Designing a minibinder for a YciI family protein

The target is a YciI family protein from Cellulomonadaceae.

Target sequence: MRYLLVLTYGRIHGVPPADEWEADDVRAHAAYQEDLAAELRGRGELVETQAVAGPDGALVVTGDGANPPVLRDGALTEPALAGYWLVEVASEDRALEIAGRVSAAPGPRGEALQQPVEVRAVVGPRPQ

Starting binder sequence: SSKSKLTEEEIEKKTDKFVKIIEEMAEESGEPDGLEDAMNFVGFAFTQYNEDNAKIWRKVVKRLQ

A model of the two together, with the target as the first chain:
Amino acid sequence: MRYLLVLTYGRIHGVPPADEWEADDVRAHAAYQEDLAAELRGRGELVETQAVAGPDGALVVTGDGANPPVLRDGALTEPALAGYWLVEVASEDRALEIAGRVSAAPGPRGEALQQPVEVRAVVGPRPQ
Amino acid sequence: SSKSKLTEEEIEKKTDKFVKIIEEMAEESGEPDGLEDAMNFVGFAFTQYNEDNAKIWRKVVKRLQ
Repeated sequence: MRYLLVLTYGRIHGVPPADEWEADDVRAHAAYQEDLAAELRGRGELVETQAVAGPDGALVVTGDGANPPVLRDGALTEPALAGYWLVEVASEDRALEIAGRVSAAPGPRGEALQQPVEVRAVVGPRPQ
Repeated sequence: SSKSKLTEEEIEKKTDKFVKIIEEMAEESGEPDGLEDAMNFVGFAFTQYNEDNAKIWRKVVKRLQ
């Protein structure tokens, strides 16, 4: 079963913007996520994970199939998509467990960010 | 309190900081895809967003391409 774990851009109360973090806190944050990805790959549970560029460079494209597409600046939604983990797991409970670990990535002073993570089942046919 | 806007000098200094972190992490990993992985996982920190972060991150990506 596949689940998309969604992170959005936004401020968490009491957490400074990333450019203000100490270098060691940035390293610890990245290392935690790298280690989680390696663990999930070793279990065959990671399809992919990707950080996504910020909304200030985003474009929304609208087309009607007859005229040139219409472009507007900005993200489709607020809060904007910041990244995702696509996982292949045996159960929803395992997807929720992984989402909890993604959410707990360390921020300043090694404290868990408690990043909100939306868990979305991937639509598709199920094997019998 | 936050600034309304960083100067270009401050943006360049912070860009240098993140490039150095990413390059050091890639070197320490020793993996063929180490740079791409380090960019990706440092990039997740930027969920704590502001407009100056967007400029910094775009410059980081461009410099490491």

All structures and binding effects described here are computed predictions, not measurements.

Trial 1. What does F41N do in the binder's second helix? Phe41 lies against target Ala30, Gln33, Glu34, Ala37 and Thr49.

Result: Predicted affinity is about the same, and the starting design stays. Asn41 loses Ala37 and Thr49 but keeps the rest, suggesting that the ring's extra reach adds little.

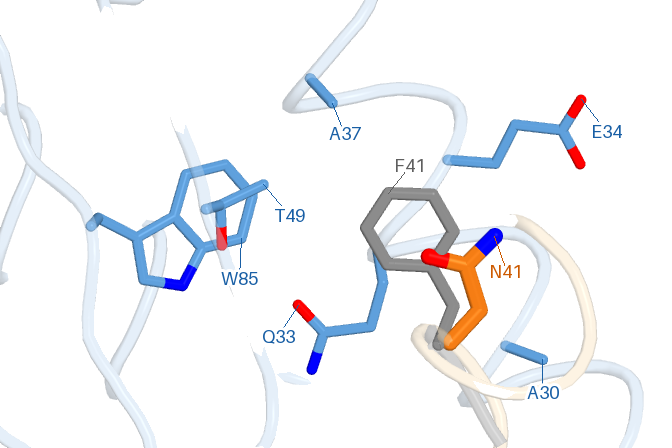
F41N near target Ala30, Gln33, Glu34, Ala37 and Thr49, with the old side chain gray, the new one orange and target residues blue. Dashes in these pictures mark polar contacts in a single prediction; the description keeps to bonds found in a majority of the models.

Trial 2. How does Y49E fare in the loop after that helix? Binder Tyr49 touches target Tyr9 and Pro55.

Result: The mutation is computed to be favorable and is kept. Glu49 touches only Tyr9, while binder Asn53 gains hydrogen bonds to target Asp19 and the Ala18 backbone. The loop may settle differently, though other contacts are lost and the cause is unclear.

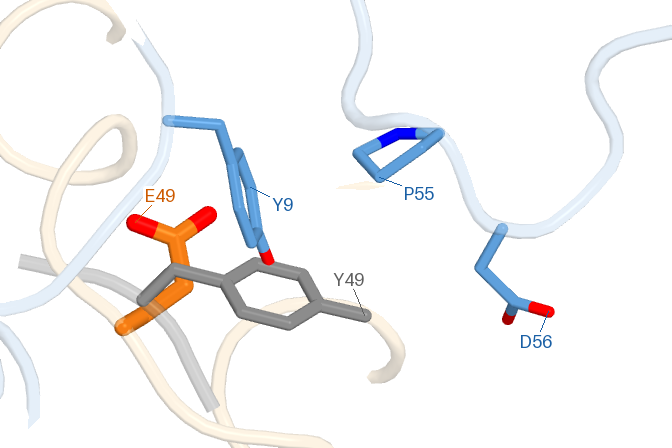
Y49E with target Tyr9, Pro55 and Asp56.

Trial 3. What happens with N50D? In the same binder loop, Asn50 rests on target Pro17.

Result: This is predicted to diminish binding and is dropped. Asp50 still meets Pro17, but its negative charge sits near target Asp19, so repulsion is the likely cost.

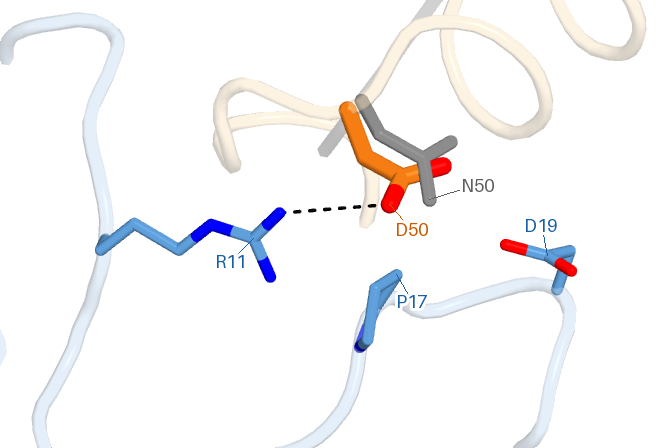
N50D with target Arg11, Pro17 and Asp19.

Trial 4. What about T7S, E49Y, N50D and N53Q together? Binder Thr7 has no lasting target contact, Glu49 touches target Tyr9, and Asn50 touches target Pro17. Asn53, in the third helix, hydrogen-bonds to target Ala18 and Asp19.

Result: The variant is expected to be a weaker binder and is set aside. Tyr49 reaches target Pro55 and Asp56, Asp50 again approaches Asp19, and Gln53 loses the bonds to Asp19. E49Y reverses a predicted gain and N50D was unfavorable alone, so both may contribute.

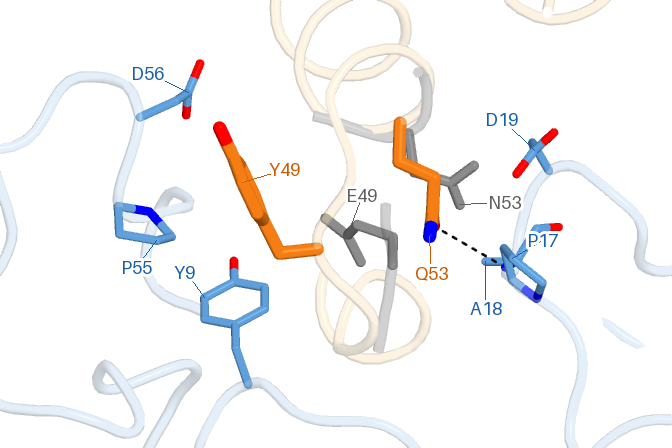
N53Q and E49Y with target Tyr9, Pro17, Ala18, Asp19, Pro55 and Asp56.

Trial 5. What does A54Y change? Ala54, in the binder's third helix, makes no steady contact with the target.

Result: Predicted affinity is higher, and Tyr54 joins Glu49 in the best design so far. The ring lies against target Tyr9, Gly54, Pro55 and Asp56, probably covering a surface that alanine is too short to fill.

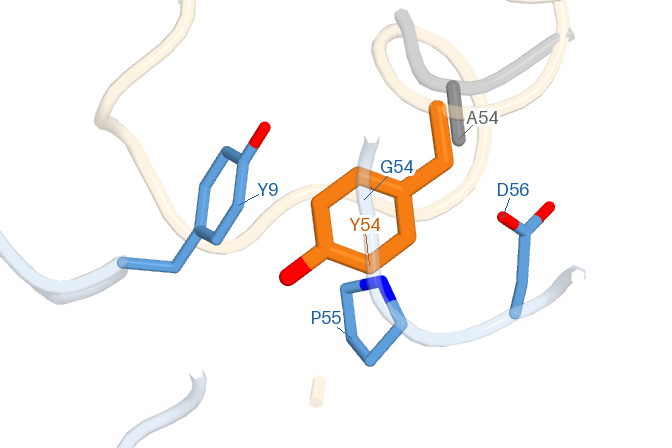
A54Y with target Tyr9, Gly54, Pro55 and Asp56.

Trial 6. How do K17W, E31G, T47P and E49Y combine? In the binder's first helix, Lys17 hydrogen-bonds to the target Trp21 backbone, and Glu31, in the following loop, has no steady contact. Binder Thr47 and Glu49 both pair backbone to backbone with target Gly10, and Thr47 also hydrogen-bonds to target Gln115.

Result: The set is computed to be strongly unfavorable and is discarded. Trp17 exchanges its bond for contact with target Glu22, Ala23 and Val26. Pro47, lacking a hydroxyl, loses Gln115, and Tyr49 loses the Gly10 bond. A disturbed loop is plausible, but no single mutation can be blamed.

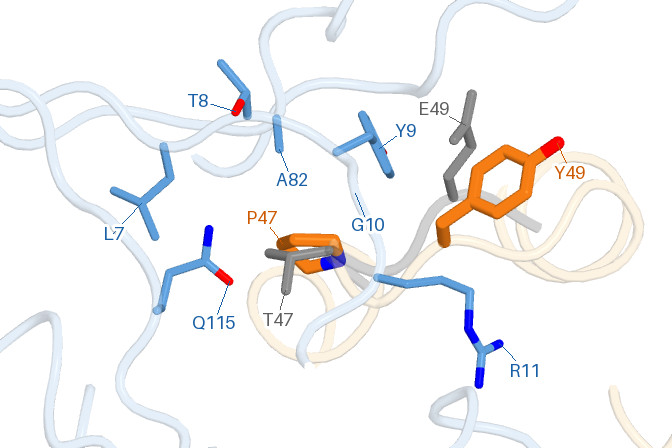
T47P and E49Y with target Tyr9, Gly10, Arg11, Ala82 and Gln115.

Trial 7. What does F41N do with Glu49 and Tyr54 in place? Binder Phe41 now touches target Ala30, Gln33, Glu34 and Ala37.

Result: Predicted binding again hardly moves, and the mutation is not kept. Asn41 gives up only Ala37, so this partly polar patch seems to accept either side chain.

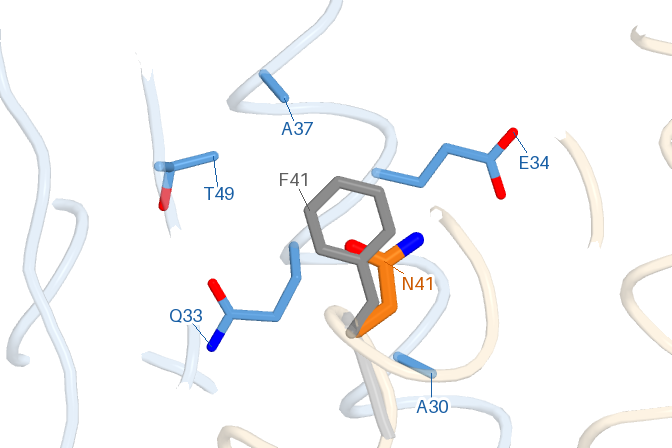
F41N with target Ala30, Gln33, Glu34, Ala37 and Thr49.

Trial 8. What is the effect of T7S alone? Thr7 sits in a loop near the binder's N-terminus, without steady target contact.

Result: The mutation is computed to be neutral and is left out. Ser7 does not engage the target either, which probably explains why.

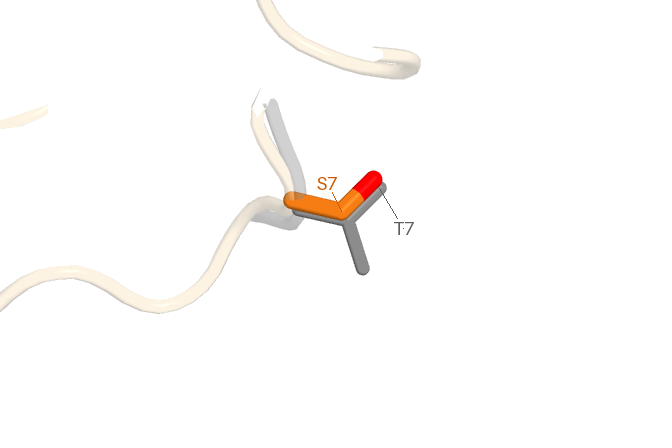
T7S, with no target residue close enough to show.

Trial 9. And N53Q alone? Binder Asn53 touches target Pro17 and hydrogen-bonds to the backbones of Ala18 and Asp19 and to the Asp19 side chain.

Result: Predicted affinity is lower, so Asn53 stays. Gln53 keeps the Ala18 bond but loses Asp19. The amide is the same, yet an extra methylene probably puts it out of register.

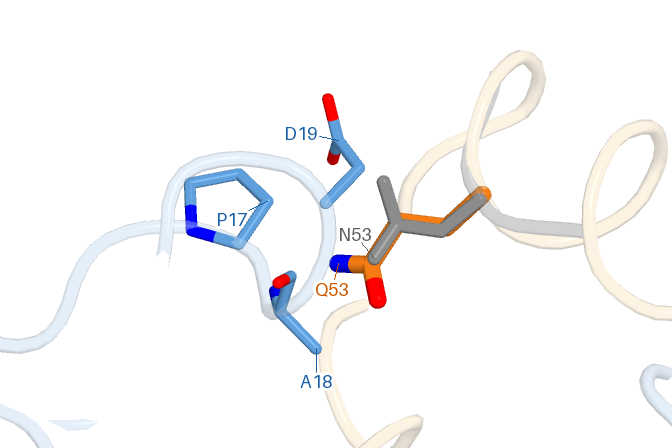
N53Q with target Pro17, Ala18 and Asp19.

Trial 10. What follows from S29E? Ser29, in the binder's first helix, has no lasting target contact.

Result: Expected binding is essentially unchanged, and Ser29 remains. Glu29 comes near the like charge of target Glu34, while binder Glu49 gains a salt bridge to target Arg11. These effects may cancel, or both may be small.

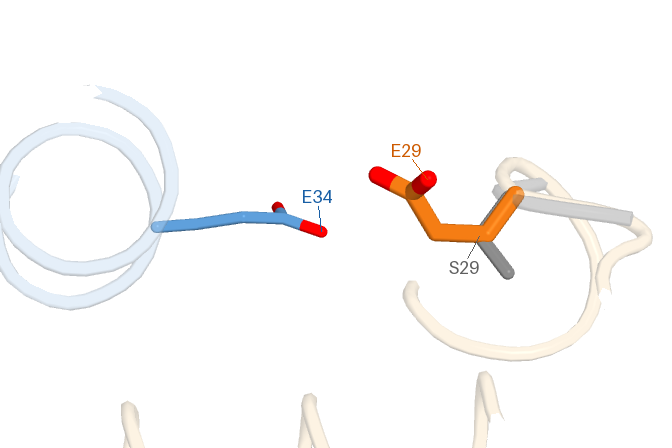
S29E with target Glu34.

Trial 11. What do T15V, K17F, F41N and W57L do together? Binder Thr15 has no steady contact, and Lys17 bonds to the target Trp21 backbone. Phe41 covers target Ala30, Gln33, Glu34 and Ala37, while Trp57, in the third helix, touches target Ala53.

Result: The combination is predicted to boost binding, and all four mutations are carried forward. Val15 stays off the target, Phe17 rests on target Ala23, Asn41 hydrogen-bonds to Glu34, and Leu57 only grazes target Tyr9 and Ala53. New nonpolar contact and the new bond may help, but F41N alone was neutral and the credit cannot be assigned.

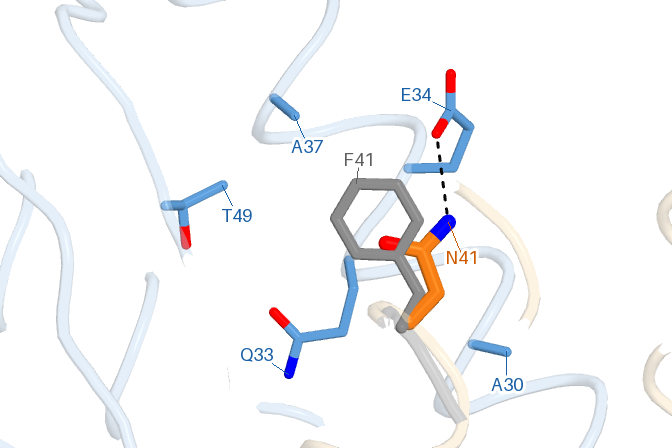
F41N with target Ala30, Gln33, Glu34, Ala37 and Thr49.

Trial 12. How does the binder respond to N40D, F44L, A45L and E49P? In its second helix, Asn40 bonds to the backbones of target Thr49 and Ala51. Phe44 nestles among target Leu7, Gln33, Gln50, Ala51, Gly83 and Trp85, and Ala45 meets target Trp21 and His29. Binder Glu49 bonds to target Gly10 and forms a salt bridge with Arg11.

Result: A much weaker binder is expected, and the set is rejected. Asp40 loses the Thr49 bond, Leu44 keeps only Gln33, Ala51 and Trp85, and Pro49 loses its bond and salt bridge. Leu45 touches more of the target but loses a backbone hydrogen bond to His29. An underfilled pocket and lost polar contacts may share the blame.

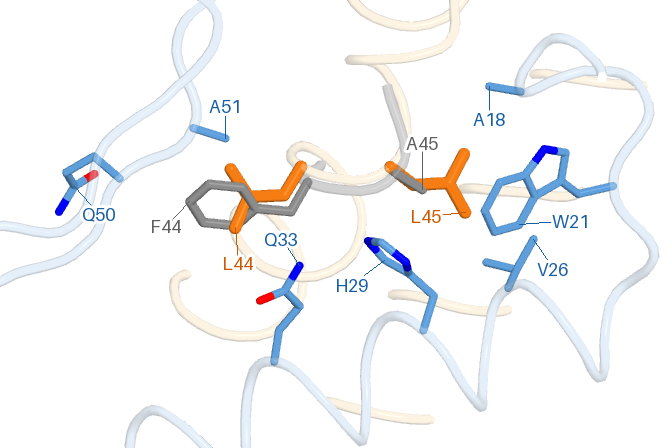
F44L and A45L with target Ala18, Trp21, Val26, His29, Gln33, Gln50 and Ala51.

Trial 13. What does F18M do? Phe18, in the binder's first helix, lies on target Ala18, Asp19 and Val26.

Result: The mutation is computed to be unfavorable and is dropped. Met18 touches the same residues, so its contacts do not explain the loss. A rigid ring may support the interface better than a flexible chain.

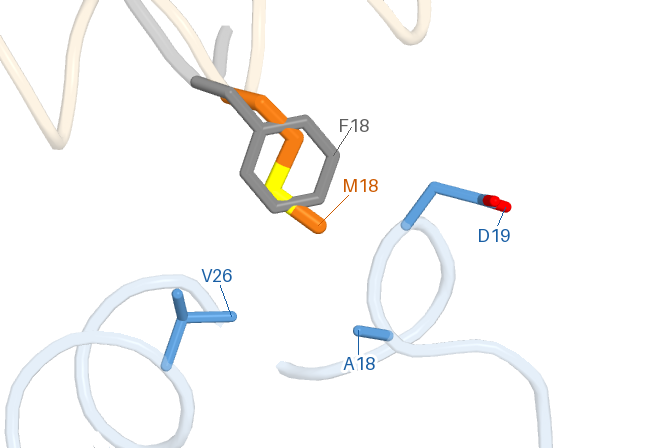
F18M with target Ala18, Asp19 and Val26.

Trial 14. How does Y54I compare? Binder Tyr54 spans target Tyr9, Gly54, Pro55 and Asp56.

Result: Predicted affinity is lower, and Tyr54 is retained. Ile54 keeps the other contacts but misses Tyr9. Like alanine, it seems too short to span the patch.

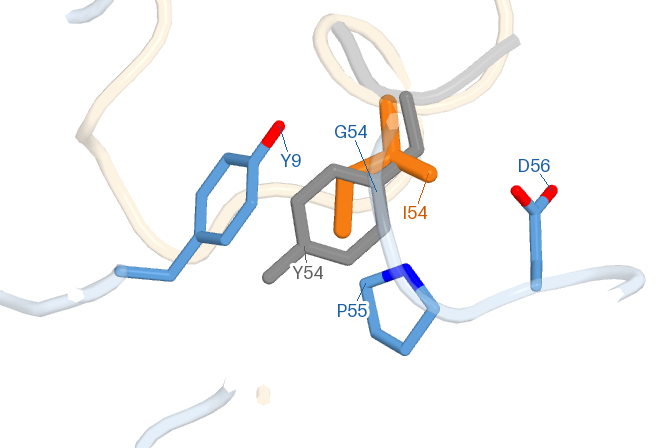
Y54I with target Tyr9, Gly54, Pro55 and Asp56.

Trial 15. What comes of F17K, N41F, E49Y and L57W, each restoring a starting residue? Binder Phe17 touches target Ala23, Asn41 bonds to target Glu34, Glu49 engages target Gly10 and Arg11, and Leu57 brushes target Tyr9 and Ala53.

Result: These are predicted to diminish binding sharply and are not adopted. Lys17 regains the target Trp21 bond and Phe41 covers more surface, but the bonds to Glu34 and Gly10 and the Arg11 salt bridge disappear. The loss agrees with trials 2 and 11 without singling out a position.

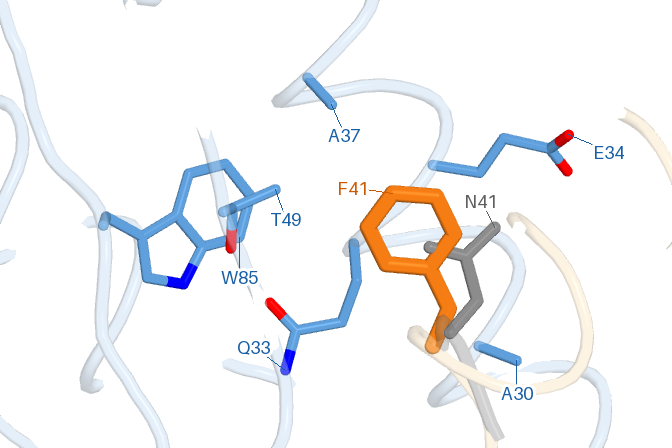
N41F with target Ala30, Gln33, Glu34, Ala37, Thr49 and Trp85.

Trial 16. What happens with F44L, A45F, F46W and Y54Q? Binder Phe44 fills the pocket by target Leu7 and Trp85, and Ala45 meets target Trp21 and His29. In the adjoining loop, Phe46 touches target Ala18, while Tyr54 spans target Tyr9 and Gly54 to Asp56.

Result: Predicted affinity is far lower, and the variant is discarded. Leu44 keeps only target Ala51 and Trp85, Phe45 loses the His29 backbone bond, and Trp46 leaves Ala18. Gln54 bonds to the Asp56 backbone but misses Tyr9 and Gly54. As in trial 12, shrinking residue 44 while enlarging 45 may spoil the fit, though neither is tested alone.

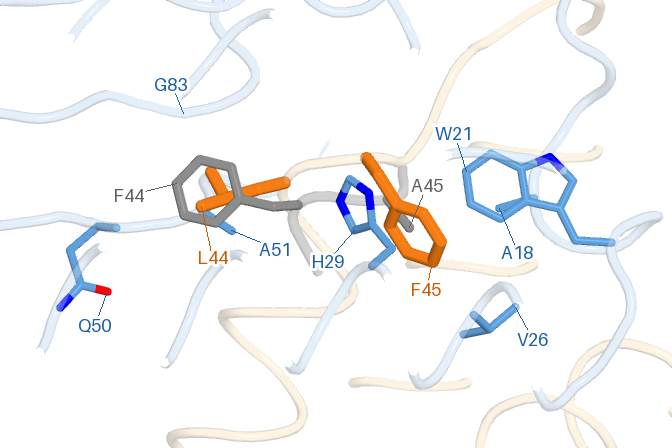
F44L and A45F with target Ala18, Trp21, Val26, His29, Gln50, Ala51 and Gly83.

The best design overall comes from trial 11 and carries T15V, K17F, F41N, Y49E, A54Y and W57L. It is expected to be a much stronger binder than the start, and its interface is predicted with confidence.

Final binder sequence: SSKSKLTEEEIEKKVDFFVKIIEEMAEESGEPDGLEDAMNNVGFAFTQENEDNYKILRKVVKRLQ

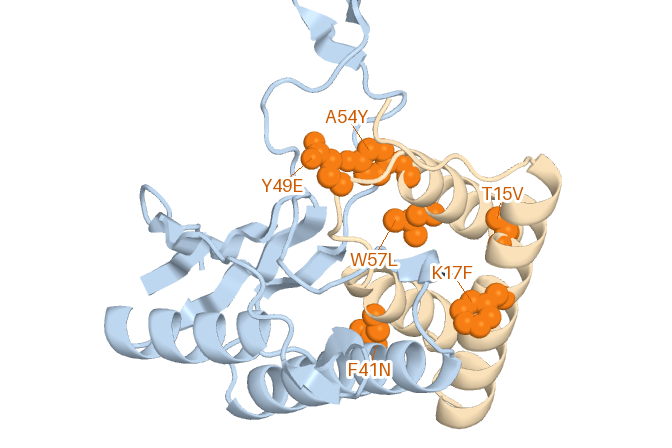
The final complex, with the target pale blue, the binder pale orange and side chains that differ from the start as orange spheres.

What does this target want from a binder? The predictions favor aromatic rings at binder position 54, spanning target Tyr9 to Pro55, and at 18, against target Ala18 and Val26. They favor a short amide at 53 for target Asp19, neutral asparagine at 50, and glutamate over tyrosine at 49, near target Gly10 and Arg11.

On evidence from combined mutations only, they also favor Phe44 in the pocket by target Leu7 and Trp85, a small Ala45 beside it, and Asn40 and Thr47 as hydrogen-bonding partners. Val15, Phe17 and Leu57 are likewise supported only within a group. Position 41 accepts phenylalanine or asparagine, and the mutations at 7 and 29 matter little.

The predictions argue against negative charge at binder position 50, a longer amide at 53, and methionine or isoleucine in place of the rings at 18 and 54, respectively. Prolines at 47 or 49 and bulk at 45 appear only in strongly unfavorable combinations and warrant caution.